Side-chain replacements in a nanobody against a DUF2958 protein

The target is a DUF2958 domain-containing protein from Anaerolineae: MDMLAQVKFFTPDSNWTWYATKFDGQDIFFGLVAGLEVELGYFSLSELQEVRGPWGLPIERDLHFEPQTLRVLIKKHKHERLRQISCSKLKMK

The starting nanobody, numbered sequentially along its chain, is: QVQLQESGGGLVQPGGSLRLSCAASGSIDSINVMGWYRQVPGKERELVATISSYGRTFFADSARGRFTISRGNAKNTVYLQMNNLKPEDTAVYYCWSVGIDDGYWETWGQGTQVTVSS

Predicted complex (target, then binder):
């Protein structure tokens, strides 16, 4: 039985995304971090609030996010990264 | 199935250091995150630190700045370096691991005692 991500945060000016399945009621989430790699882990609400992207924009919560399993989200983000690598190789030719 | 075995606990004076080790066996390719919790008798286990299979770390406030976490050359071993130890760090330290390949799973080691006392 896969865990369900209820909340999504993202960088509006880059490609980082955080999905949360658990929250301690204060500061600490558990879920999926889709950044340089796609990985499970803990992350902090207060640290997310301090993040700024390359154009200085803060992290946003995706208010349109419908809950989804971590398994589906992991597959989605890993597939997207593989597709980006393939596109880069085509541009080099 | 993953099994975890901790080692490295013991008695140390305040200000001292200890290095904990956790060795995983079994279905180790399925591991996404490993880390450490600790438990003081009568209290719930609390997060100390975690490390992902790609090396991303997370630390609870009580550990940040004093502890470091690392993986061994093989993906099945994790180390917790604890520096500047305080009496408040006295606890049983548990290795912890999670994965998601065939659904979410988590597993725990048996624990190793760390005692910080003068």
């Amino acid at each position: 039985m896969d865990m369900l991500a209820q909340v999504k945060f993202f960088t509006p000016d880059s490609n980082w995304t955080w999905y949360a399945t658990k929250f301690d009621g204060q500061d600490i989430f558990f879920g999926l971090v889709a950044g340089l790699e796609v990985e499970l882990g803990y992350f902090s609400l207060s640290e997310l609030q301090e993040v700024r992207g390359p154009w200085g924009l803060p992290i946003e919560r995706d208010l349109h996010f419908e809950p989804q399993t971590l398994r589906v989200l992991i597959k989605k983000h890993k597939h997207e990264r593989l597709r980006q690598i393939s596109c880069s190789k085509l541009k080099m030719k | 199935q993953v099994q975890l075995q901790e080692s490295g606990g013991g008695l140390v004076q305040p200000g001292g250091s200890l290095r904990l080790s956790c060795a995983a066996s079994g279905s180790i390719d399925s591991i996404n995150v490993m880390g450490w919790y600790r438990q003081v008798p009568g209290k719930e286990r609390e997060l100390v630190a975690t490390i992902s299979s790609y090396g991303r770390t997370f630390f609870a406030d009580s550990a940040r700045g004093r502890f470091t976490i690392s993986r061994g050359n093989a993906k099945n071993t994790v180390y917790l370096q604890m520096n500047n130890l305080k009496p408040e760090d006295t606890a049983v330290y548990y290795c912890w691991s999670v994965g998601i390949d065939d659904g979410y799973w988590e597993t725990w080691g048996q624990g190793t005692q760390v005692t910080v006392s003068s």

All structures and effects on binding are computed estimates that have not been tested experimentally.

The first candidate is S52A+Y54R+D101S+D102E. In the binder's CDR2, S52 hydrogen-bonds to target E39 and Y54 lies against target E37 and E39, while the CDR3 aspartates graze target R71. It is predicted to bind worse and has no reliable modeled placement. Losing the S52 hydroxyl is one possible cause.

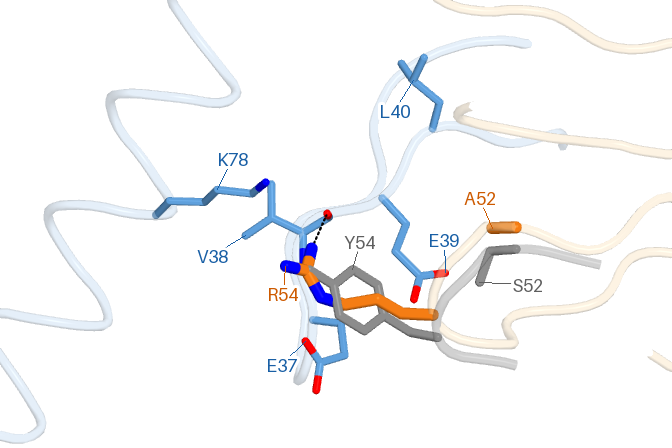
Y54R and S52A near target E37 and E39, with old side chains gray, new ones orange and target residues blue. The close-ups each come from a single predicted structure, whose polar contacts are dashed; the discussion ignores those that don't recur across predictions.

T50S+Y54W+Y104F changes Y54 along with T50, which rests on target Y42, and CDR3 residue Y104, which contacts target M3 and F30. Predicted binding is greatly reduced. The complex is too uncertain to show which replacement is responsible.

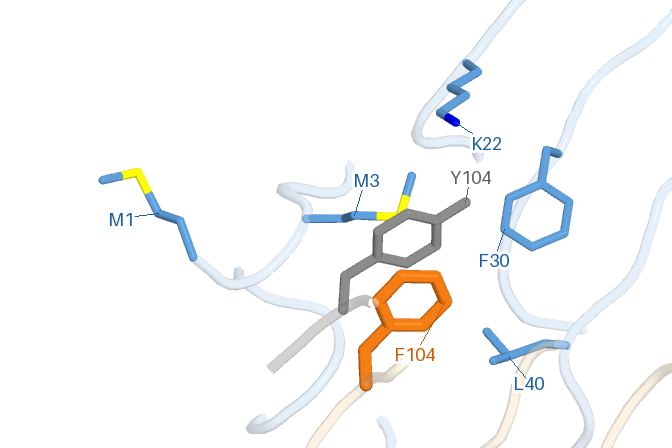
Y104F near target M3 and F30.

F58A removes a CDR2 ring that covers target I28, Y42, F43 and S44. This candidate is predicted to bind much worse, with no dependable pose. Because the replacement is made alone, it identifies F58 as important, probably for burying this largely hydrophobic strand surface.

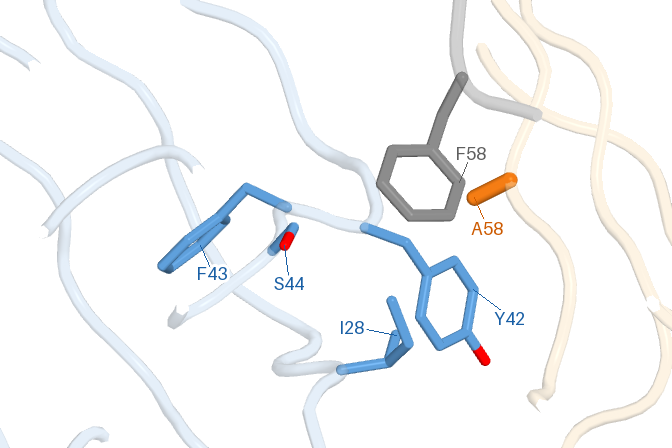
F58A near target I28, Y42, F43 and S44.

F58I+Y104G replaces the same ring and the tyrosine lying on target M3 and F30. Predicted binding falls sharply, and the binder's position is unresolved. Isoleucine may be a poor substitute for a flat ring, although glycine also removes an entire side chain.

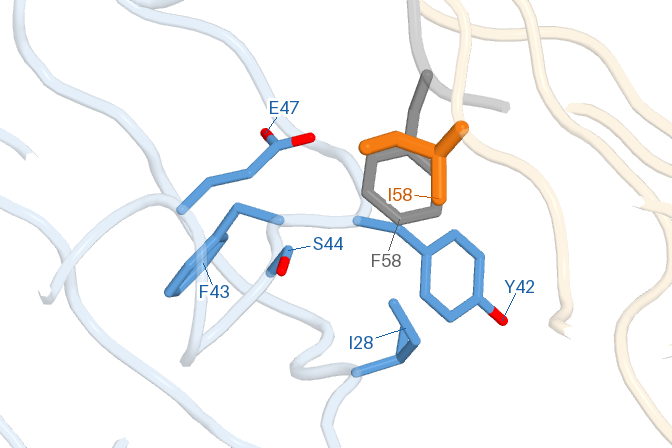
F58I near target I28, Y42 and F43.

In S52P+W96F, the binder's serine contacts target E39, and its CDR3 tryptophan spans target F30 and Y42. The pair is predicted to bind much worse. No trustworthy complex emerges, but proline cannot donate a hydrogen bond and phenylalanine offers less aromatic surface.

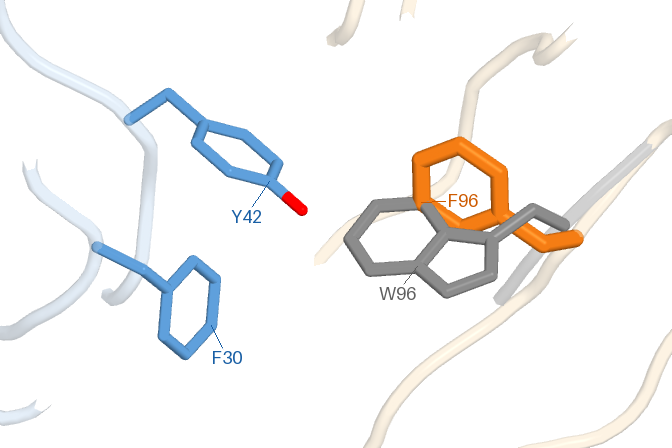
W96F near target F30 and Y42, with the variant overlaid on the earlier pose.

S52N+Y54F+R56M+I100Y alters three binder residues around target E39, including its salt-bridge partner R56, which also touches target V33 and the Y42 backbone. I100 sits against target L40, L70 and I74. Predicted binding is greatly reduced, and the pose is uncertain. Charge loss at 56 or crowding at 100 could contribute.

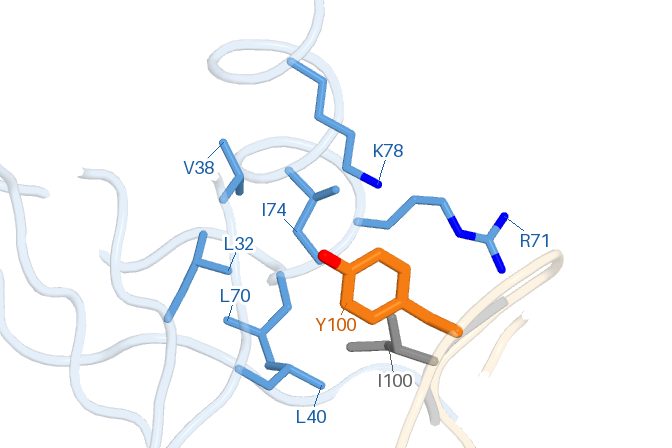
I100Y near target L40, L70 and I74.

Y54S shrinks the binder residue lying against target E37 and E39. Predicted binding is improved, making this the best design so far. S54 hydrogen-bonds to target E39, although binder F58 loses target S44 and binder R64 loses its salt bridge to target E47. A small residue seems to suit this acidic spot better than a ring.

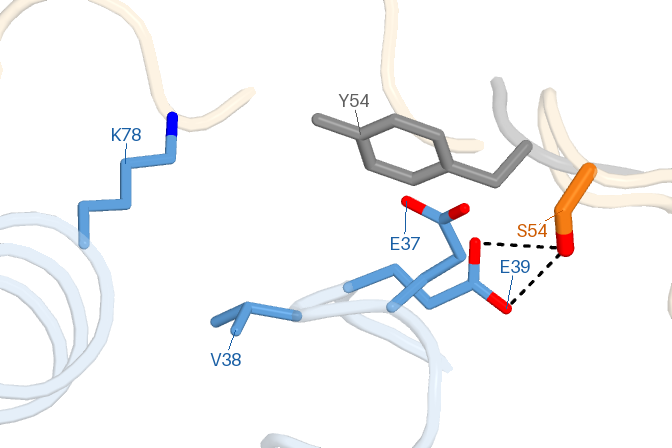
Y54S near target E37 and E39.

Added to that design, V33N+T50K replaces the binder's CDR1 valine on target L40 and its threonine on target Y42. The candidate is predicted to bind worse and cannot be placed reliably. An amide and a long charged chain may fit poorly against these nonpolar surfaces.

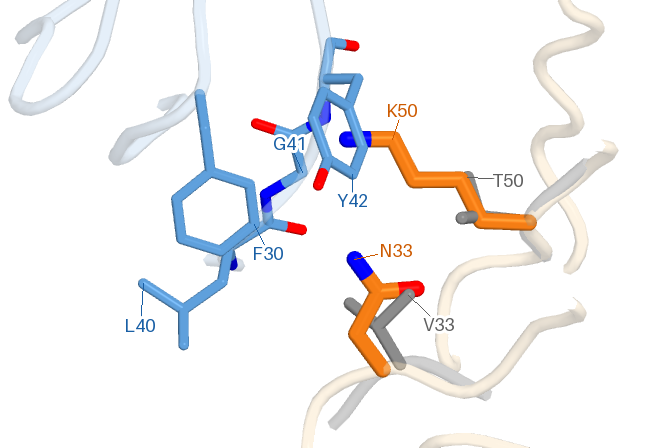
V33N and T50K near target L40 and Y42, with the variant overlaid on the earlier pose.

N32Y+V33W+D102Y enlarges two CDR1 residues touching target L40, with N32 bonding to its backbone, and an aspartate grazing target R71. Predicted binding is reduced. W33 reaches target F30, G41 and Y42 and bonds to the L40 backbone, but the pose shifts, and binder S52 and S54 lose their bonds to target E39. The added bulk probably displaces CDR2.

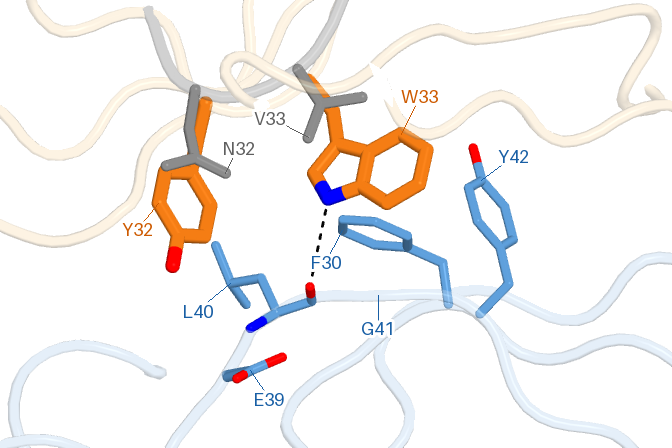
V33W and N32Y near target F30, L40 and Y42, with the old binder overlaid on the new pose.

T50R+F58L+I100E+Y104F changes binder residues lying, respectively, on target Y42, the I28/Y42/F43 patch, L40/I74 and M3/F30. It is predicted to bind far worse, without a credible pose. Placing charges against hydrophobic surfaces and removing the F58 ring are both plausible causes.

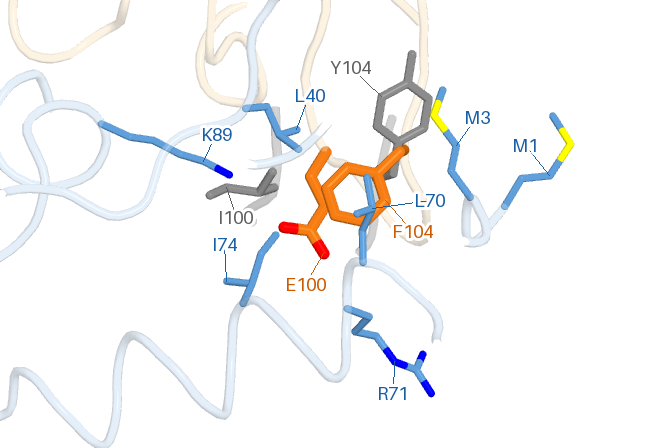
Y104F and I100E near target M3, L40 and I74.

I31N+G103T replaces a CDR1 isoleucine with no persistent target contact and a CDR3 glycine just within reach of target R71. This pair is predicted to bind better and is carried forward. N31 hydrogen-bonds to the backbone of target V38 and L40, while T103 only brushes the target. Binder S53 gains a bond to target E39 and binder D102 one to R71, though Y104 leaves target F30. The amide's pairing with exposed strand backbone is a likely contributor.

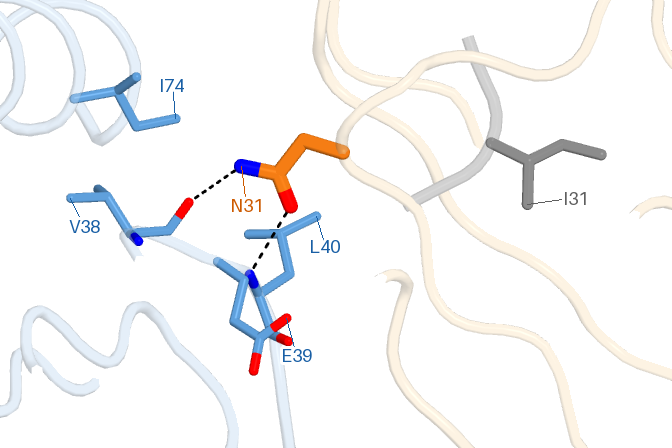
I31N near target V38, E39 and L40, with the old binder overlaid on the new pose.

G99I+D102Q+E106S lies within CDR3, where G99 grazes target L40, the D102 backbone bonds to target R71, and E106 has no stable contact. Predicted binding drops sharply. I99 finds no lasting partner, the R71 bond disappears, and binder N31 loses its hold on the target strand. A bulky residue at 99 may disturb the neighboring loops.

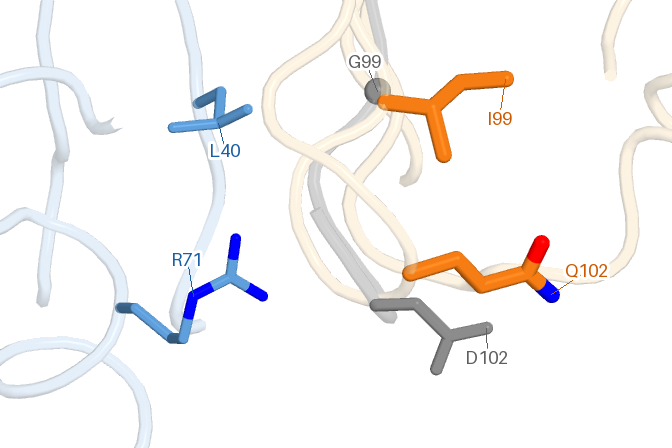
D102Q and G99I near target L40 and R71.

In S54G+V98A+D102E, the binder's S54 touches target E37 and bonds to E39, V98 rests on target F30, and D102 bonds to target R71. Predicted binding is improved, and all three replacements are kept. G54 and E102 preserve their backbone bonds, while A98 largely withdraws from F30. Binder V33 now reaches F30, and binder N31 pairs backbone to backbone with target L40 and touches I74. Smaller side chains may let CDR1 settle closer.

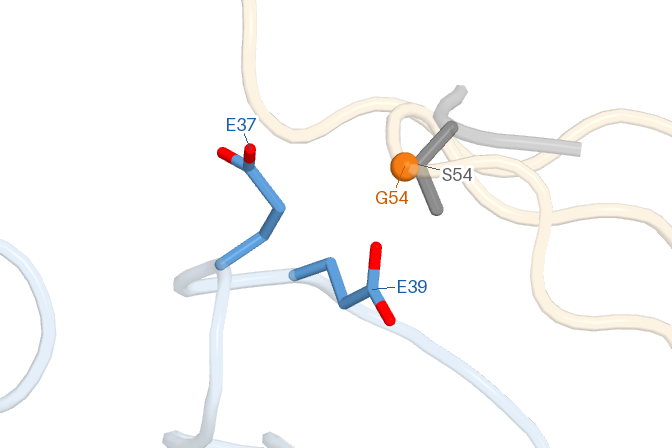
S54G near target E37 and E39.

V33M+R56M+D101Y changes the binder's valine on target F30 and L40, the arginine paired with target E39, and an aspartate grazing target R71. The candidate is predicted to bind much worse. M33 trades F30 for target G41, M56 cannot form the salt bridge, and Y101 makes no steady contact. Binder N31 also loses its backbone pairing with target L40. Both the missing charge and the longer residue at 33 may matter.

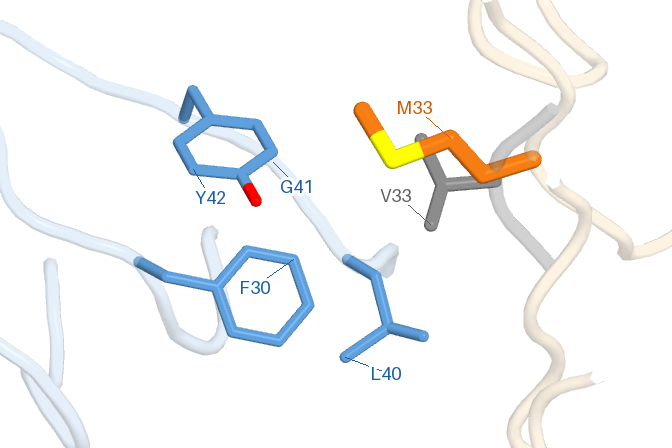
V33M near target F30, L40 and G41.

S53G+G99A+I100V+D101E replaces binder I100, which lies against target L40, L70, R71 and I74, and residues only skimming target E39, L40 and R71. The combination is predicted to bind better and becomes the best design so far. V100 keeps the same partners, and binder Y104 gains target L40, while binder T103 loses hydrogen bonds to target M1 and D2. Valine evidently suffices here, but the contacts do not clearly explain the gain.

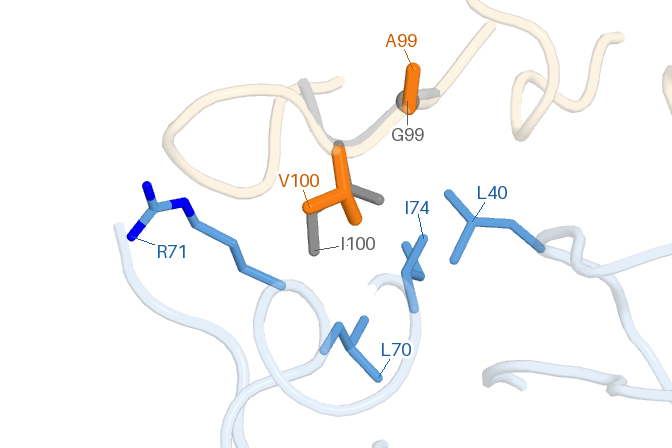
I100V and G99A near target L40, L70, R71 and I74.

G53S+F58H+V100I restores binder serine beside target E39 and isoleucine against target L40, L70, R71 and I74, and replaces the ring on target I28, Y42, F43 and S44. Predicted binding is greatly reduced. H58 retains only I28 and Y42, and CDR1 loses contacts with target L40, I74 and K78. Since S53 and I100 were tolerated earlier, the smaller, more polar histidine is the main suspect.

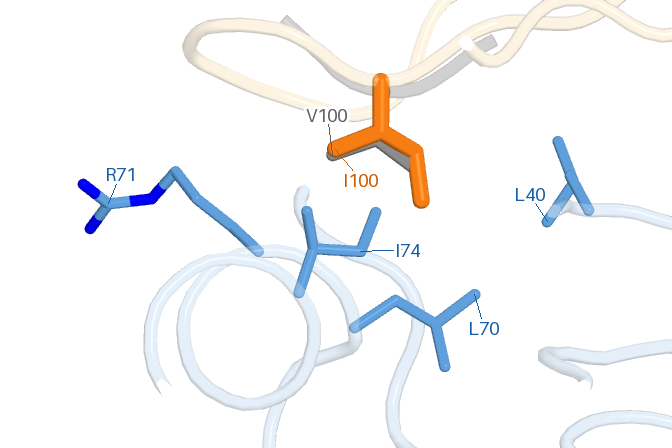
V100I near target L40, L70, R71 and I74.

D29F+S52T+W105F changes the binder serine bonded to target E39 and two residues without persistent target contacts. Predicted binding is improved, and the replacements are retained. T52 keeps a hydroxyl and its bond to E39, neither phenylalanine engages the target steadily, and binder Y104 loses a backbone bond to target M1. The contacts leave this gain unexplained.

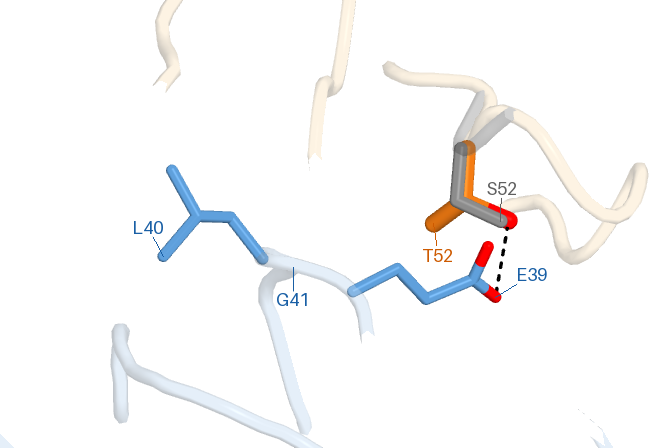
S52T near target E39.

This candidate is the best overall and is predicted to bind far better than the starting nanobody. It carries D29F+I31N+S52T+S53G+Y54G+V98A+G99A+I100V+D101E+D102E+G103T+W105F, giving the sequence: QVQLQESGGGLVQPGGSLRLSCAASGSIFSNNVMGWYRQVPGKERELVATITGGGRTFFADSARGRFTISRGNAKNTVYLQMNNLKPEDTAVYYCWSAAVEETYFETWGQGTQVTVSS

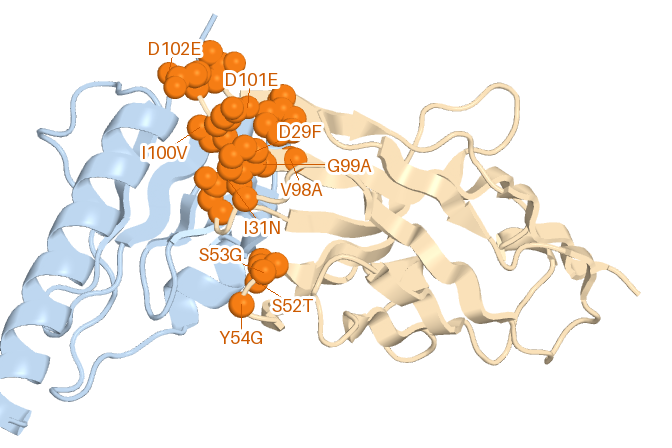
The final complex, with the target pale blue, the binder pale orange and side chains that differ from the start as orange spheres.

The predictions favor a binder that covers the target's hydrophobic strand surface and hydrogen-bonds along its edge. Binder F58 has the most direct support, covering target I28, Y42 and F43. Binder Y37, L47, T50 and W96 also surround target Y42, while binder V33 and Y104 meet target F30 and L40. A compact aliphatic residue at binder position 100 fits between target L40 and the helix bearing L70 and I74.

Target E39 appears best served by a small hydroxyl residue at binder position 52, serine or glycine at 54, and arginine at 56. Binder N31 sits well along the target L40 backbone. The predictions argue against replacing F58 and, less firmly because these replacements came in groups, against bulk at 33, 54 or 99, charge at 50 or 100, and loss of R56 or Y104.